# Reading the interface between a minibinder and a cyclin-domain protein

Our starting design was an 86-residue minibinder that lay against its target with helix 2, helix 3 and the loop between them. The target was a cyclin N-terminal domain-containing protein from Zygosaccharomyces.

Starting design: SYIEEAKRLTRIVKAGNPTKEELEDIIKQYYRLANIFIDIFFDPKGPGGEDADIDDSDSDEDLELLSALLELKKELKKAIEEMERS

Target: MNSLALRKKQFLVLNRFLISHFIKETLDKYAHLLNIEDDNFDSKAIQFMETVLKRSHSSRLQFKTVCCIVTKFLKCCNENIMGSNYMRHLKYDFLKLVVASFVLSVPNRTNDYGQRLITRDHCYALFSRVTGLSLDEVTNCSSIVRAVLIHNHPEREQDSPNWSHLREEGYVKTTEIEQFDRASKKMVQEYFQLF

The predicted pose of the binder on its target:
Amino acid sequence: MNSLALRKKQFLVLNRFLISHFIKETLDKYAHLLNIEDDNFDSKAIQFMETVLKRSHSSRLQFKTVCCIVTKFLKCCNENIMGSNYMRHLKYDFLKLVVASFVLSVPNRTNDYGQRLITRDHCYALFSRVTGLSLDEVTNCSSIVRAVLIHNHPEREQDSPNWSHLREEGYVKTTEIEQFDRASKKMVQEYFQLF
Amino acid sequence: SYIEEAKRLTRIVKAGNPTKEELEDIIKQYYRLANIFIDIFFDPKGPGGEDADIDDSDSDEDLELLSALLELKKELKKAIEEMERS
Repeated sequence: MNSLALRKKQFLVLNRFLISHFIKETLDKYAHLLNIEDDNFDSKAIQFMETVLKRSHSSRLQFKTVCCIVTKFLKCCNENIMGSNYMRHLKYDFLKLVVASFVLSVPNRTNDYGQRLITRDHCYALFSRVTGLSLDEVTNCSSIVRAVLIHNHPEREQDSPNWSHLREEGYVKTTEIEQFDRASKKMVQEYFQLF
Repeated sequence: SYIEEAKRLTRIVKAGNPTKEELEDIIKQYYRLANIFIDIFFDPKGPGGEDADIDDSDSDEDLELLSALLELKKELKKAIEEMERS
């Protein structure tokens, strides 16, 4: 029987495989919208995302939400003149897009009095500390990405018990998460291919 | 259990003389078990679901199943390469 340490390593490798495929496919599809400065950018982006996930203790749902936000933002910029202006305001910086997506992915959980359990300022401070970006940089990139997502007017799913307490103010629909899951299952099937 | 199935298939492949037909059947069973694990891995209500830290598994059984499948994958790749050389 394999040791616990080996089994945990194998599980982490599978998670890295998912992150790697998301990053590589996203950068390949949207390279024209991004300032990709060197040959190692794929590896840098993968490592950056792994580091933020680990240091922020992000859940699997937050990971999926981040991926959906990144994809939705880039799709909007690719298809919409107003969205492409916002990509210019990010200076075509993919890593800032990722940071902003993490900030916006934090669950909008409230206490019994309707107060958000994690304030927006707390999120900015957390991801400033985790990423090393200044508070102003995190705040600014988050505002830019949020502005684009609001223009898409994602619906709130207030009457749906699945996912409702984990959704970020309607930025990502339940159907978008389900679509990401179906695509991710296909990617993990490739991980198990023998040929 | 799925873990025991994966280990049984691994033992058969490691014994070293599956026929082409036996190897093809074991490959089919491997893909069936892999898809079962994938469904478990992505289950939003399961141990590795919505609230679990992405870098952790909540279940030792899920870790053990993955490990057994990766061992089977390794042995199948070796057996396929050996068959292609002959």

Binder helix 2 ran along the target's C-terminal stretch, from K185 to L194. Helix 3 reached from target R7 and F11 to L194 and F195, while the loop rested around target S58. Every structure and every effect on binding here was a computer prediction, never a measurement. All substitutions were in the binder, each made on the current lead, initially the starting design.

## I38F+F42I

We begin with I38F+F42I, which underperformed in silico. F38 lost the isoleucine's packing against target Q189 and F192, while I42 left target L18 and V188 for K64 and D181. With both neighbors shifting, neither could be blamed alone.

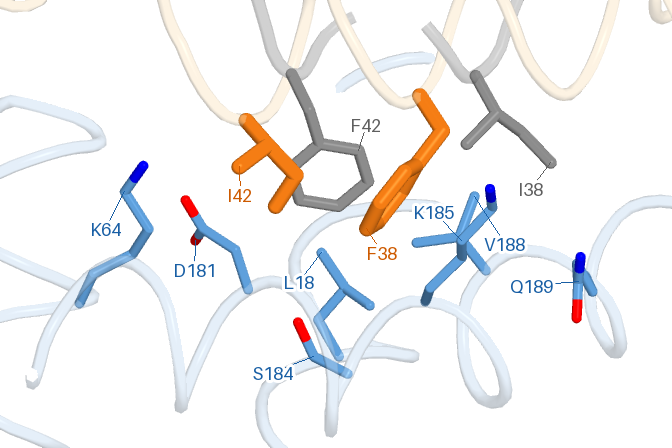
I38F+F42I, with old side chains in gray, new ones in orange and target residues, including L18, K64, K185 and V188, in blue. These views use one predicted model apiece and draw its polar contacts as dashes; the text counts only contacts that most of the models share.

## I54V+I80R

I54V+I80R was predicted to be harmless, and the current lead stayed. V54 let go of target N15, L53, S58 and F63, and R80 kept target F195 but not L194. The contacts did not explain why these losses were tolerated.

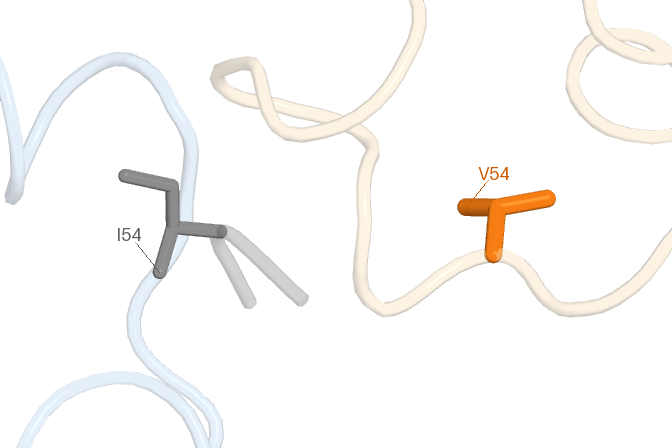
I54V, with the old binder overlaid on the new pose and no target residue near enough to draw.

## I38M+D60A

The pair I38M+D60A was computed to be unfavorable. Methionine met the same target residues as isoleucine, and A60 gave up only a glancing touch on target L4 and R7. Perhaps flexible methionine fitted less snugly, but the contacts left the cause open.

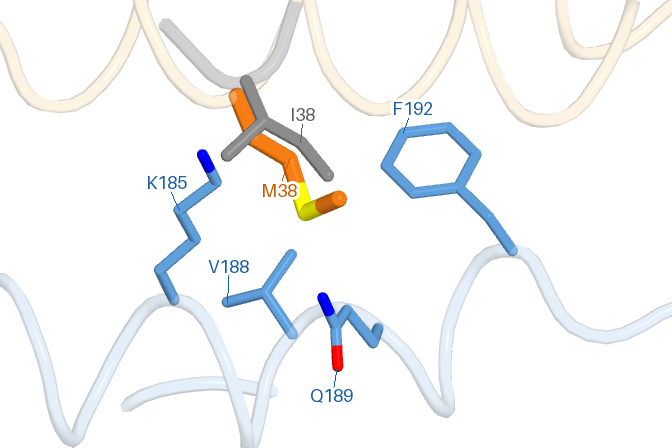
I38M beside target K185, V188, Q189 and F192.

## F41W+G48D

Next came F41W+G48D, predicted to diminish binding. The larger ring traded target L14 for F63, while position 48 remained without a stable partner. A new salt bridge from binder D62 to target R60 apparently could not compensate.

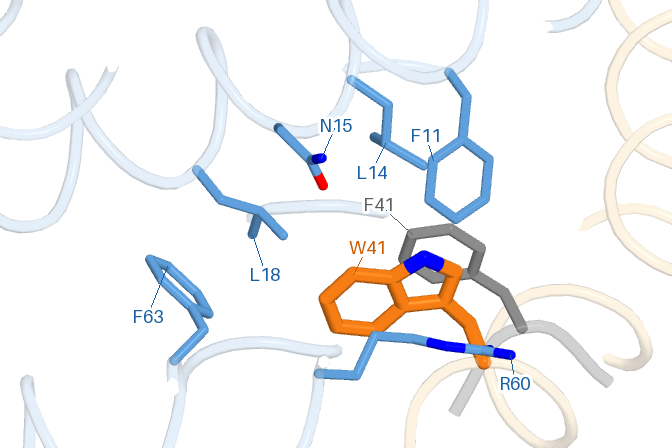
F41W among target F11, L14, N15, L18, R60 and F63.

## I27W+Y30I

I27W+Y30I underperformed severely in silico. Both original side chains had leaned on target L194, and Y30 had also hydrogen-bonded to the backbone of target F192. The variant could not be placed reliably, so disruption of that patch was only an inference.

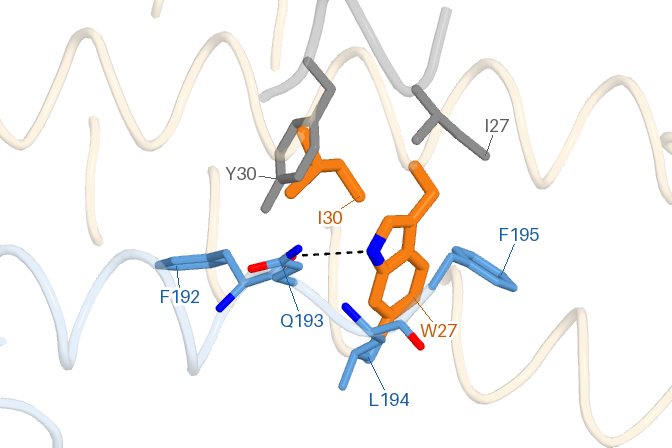
I27W+Y30I with target F192, Q193, L194 and F195.

## I38V+E50F

With I38V+E50F, predicted binding hardly moved, and neither substitution was kept. Valine, branched near the backbone like isoleucine, preserved the same partners. F50 exchanged target S59 and L166 for N15, I19, L53 and F63, a largely hydrophobic patch.

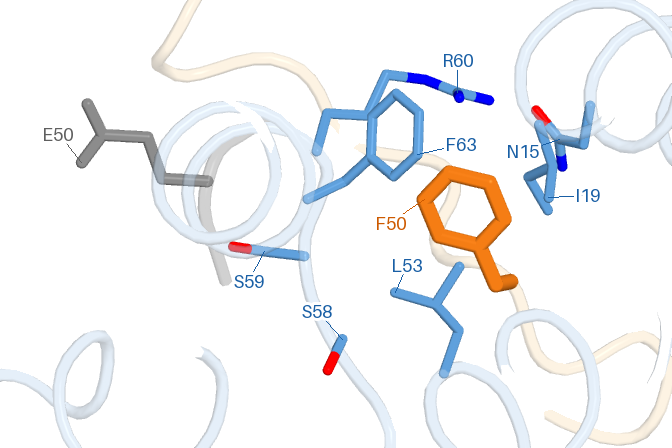
E50F near target N15, I19, L53 and F63, with the old binder overlaid on the new pose.

## F42I+D53P

F42I+D53P was predicted to boost binding greatly and became the current lead. I42 released target L18 and V188, kept S184 and K185, and added D181 and a backbone hydrogen bond to K64. Next door, binder F41 left target L18 and gained N15 and V188.

P53, like the aspartate, only grazed target H57, S58 and S59, though proline may have stiffened the loop. Recall that F42I had underperformed alongside I38F. Its company evidently mattered, and neither substitution here was tested alone.

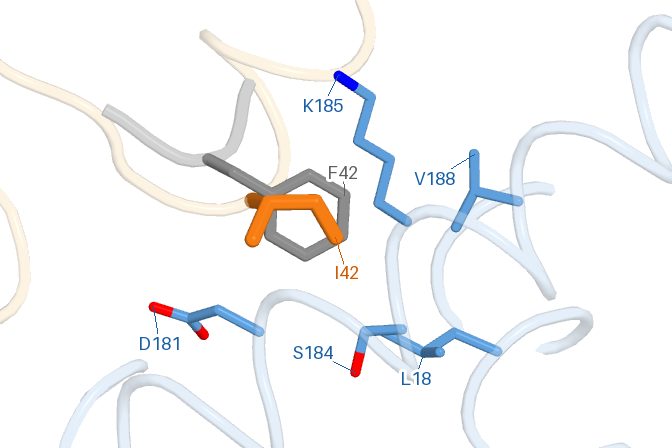
F42I beside target L18, D181, S184, K185 and V188.

## Y31F+D43W

On this new background, Y31F+D43W was computed to be unfavorable. F31 still touched target L194 but lacked the hydroxyl that had bonded to its backbone. W43 replaced a like-charge approach to target D181 with packing and a hydrogen bond, which made the missing hydroxyl the likelier cost.

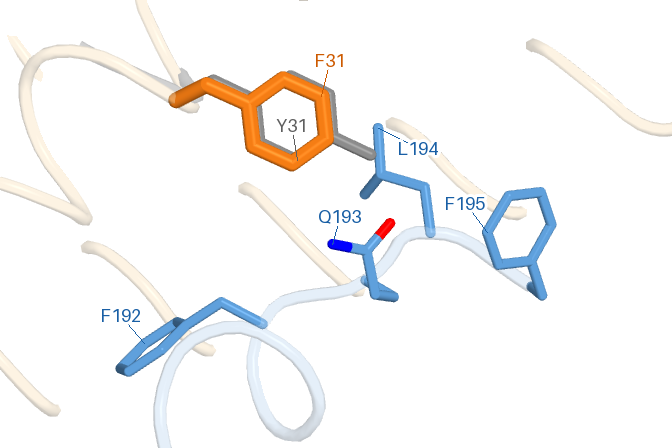
Y31F beside target F192, Q193, L194 and F195.

## E50K+E64D

E50K+E64D came out neutral in silico and was not carried forward. K50 lost a salt bridge to target K64 but escaped the like charge of D181, possibly an even trade. Its backbone bonds to target R60 and L61 survived, and binder D64 formed a salt bridge with target R7.

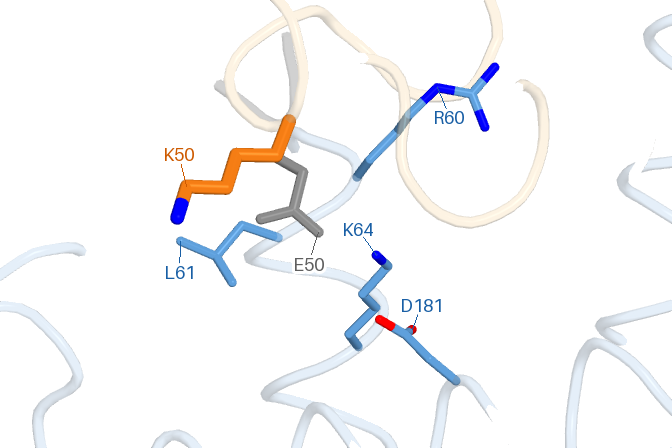
E50K near target R60, L61, K64 and D181.

## F37H+D39S

The variant F37H+D39S was predicted to be harmful. The more polar H37 held target F192 but lost L14, and neutral S39 gave up the salt bridge to target K185. Either loss could have been responsible.

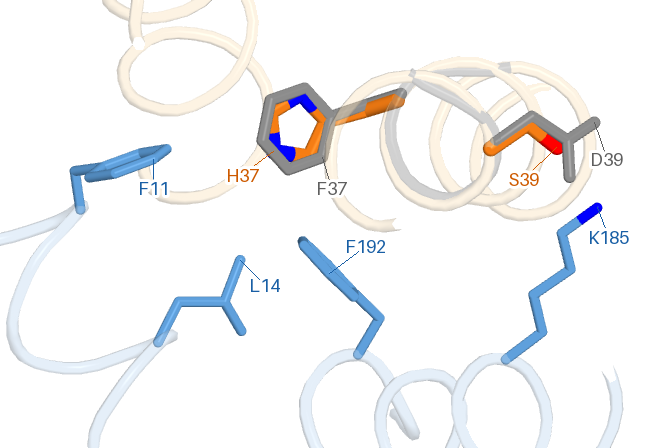
F37H+D39S with target F11, L14, K185 and F192.

## Y30W+S67Y

Y30W+S67Y was computed to be strongly unfavorable. W30 retained the tyrosine's contacts, whereas Y67 lost the serine's hydrogen bond to target Q10 and lay against L6, R7 and Q10. Binder L66 also slipped off target L14, suggesting that added bulk had unsettled helix 3.

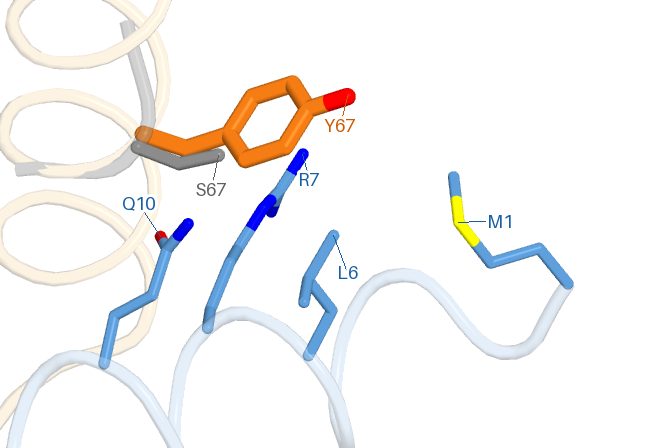
S67Y beside target M1, L6, R7 and Q10.

## F41Q+E50D

For F41Q+E50D, the prediction was sharply diminished binding. D50 preserved all the glutamate's contacts, but Q41 lost target F11, N15 and V188, keeping L14 and making a backbone bond to R60. Helix 3 also shed contacts with target R7 and Q10. Removing the aromatic ring was the more plausible cause.

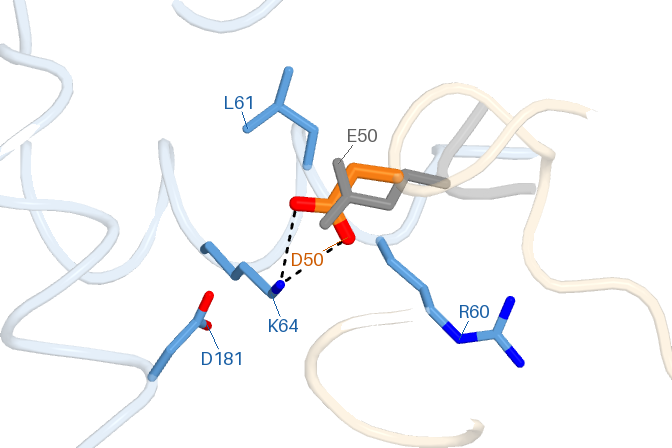
E50D near target R60, L61, K64 and D181.

## D55F+D58L

D55F+D58L outperformed the current lead in silico and replaced it. Where D55 had merely brushed target K54, F55 nestled among target L12, N15, E50, L53 and K54. L58 met target F11, as the aspartate had. Nonpolar side chains probably suited these leucine and phenylalanine surfaces better than carboxylates, although their contributions were not separated.

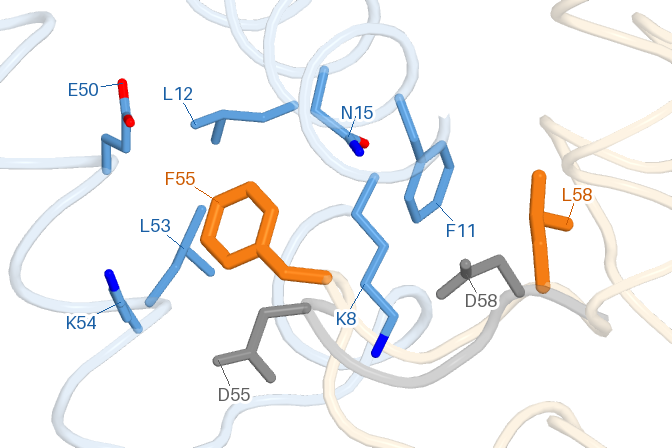
D55F+D58L among target residues including F11, L12, N15, L53 and K54.

## L66V+K73W

We turn to L66V+K73W, predicted to be very harmful. The shorter V66 kept target F192 but no longer reached Q10, F11 or L14. W73 abandoned target L194 and a hydrogen bond to the Y191 backbone for Q193. Binder I27 and Y31 lost contacts nearby, so the disturbance seemed to span both helices.

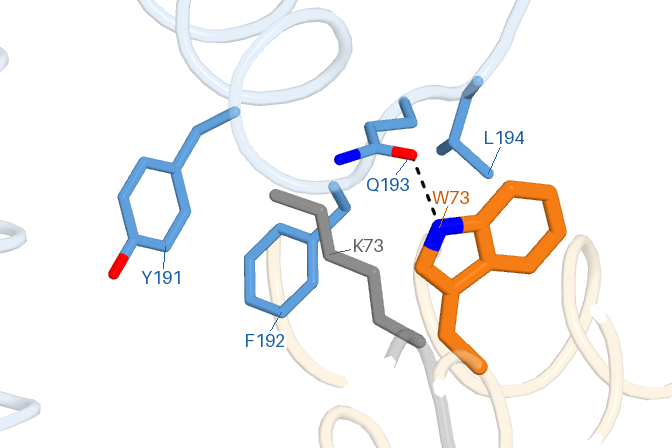
K73W beside target Y191, F192, Q193 and L194.

## L63P+I80V

L63P+I80V underperformed the current lead in silico. P63 still touched target F11 and added R7, while V80 lost target L194. That same loss had been tolerated with I80R, so suspicion fell on proline, which tends to disrupt helices.

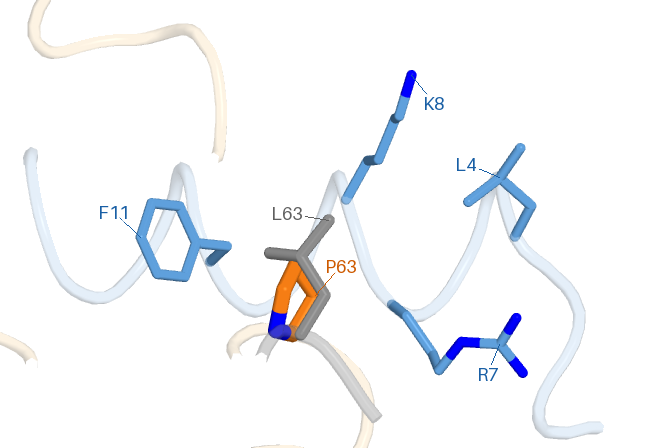
L63P near target L4, R7, K8 and F11.

## F42I+D53P+D55F+D58L

The best design overall carried F42I+D53P+D55F+D58L. It far outperformed the start in silico, with a confidently modelled interface.

Final design: SYIEEAKRLTRIVKAGNPTKEELEDIIKQYYRLANIFIDIFIDPKGPGGEDAPIFDSLSDEDLELLSALLELKKELKKAIEEMERS

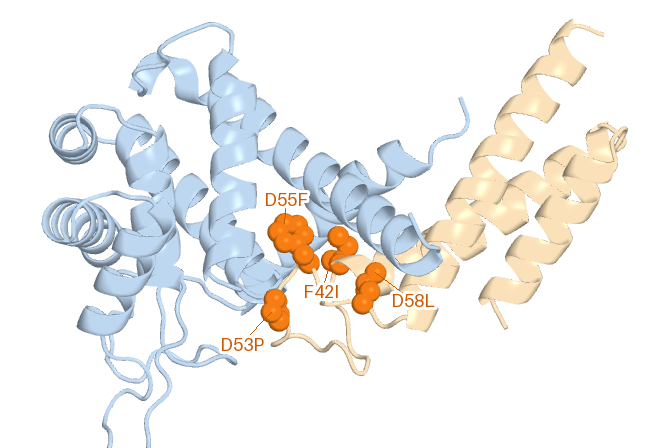
The whole final complex, with the target in pale blue, the binder in pale orange and the substituted side chains as orange spheres.

So what did this target want? Substitutions came in pairs, so each preference remained an inference. Around target F192 and L194, the predictions favored hydrophobic packing edged with hydrogen bonds, from binder I27, Y30, Y31 and K73. Around target F11 and L14, they favored phenylalanines at binder positions 37 and 41 and leucine at 66, with a small polar residue at 67 facing target Q10.

Near target K185, they favored isoleucine or valine at binder position 38, an acid at 39, and isoleucine at 42 when paired with proline at 53. In the binder's loop, they favored hydrophobic side chains at 55 and 58, while position 50 tolerated very different chemistry. They argued against extra bulk at 27, 38, 67 or 73, a shorter side chain at 66, polar replacements at 37 or 41, tryptophan at 41, and proline within helix 3.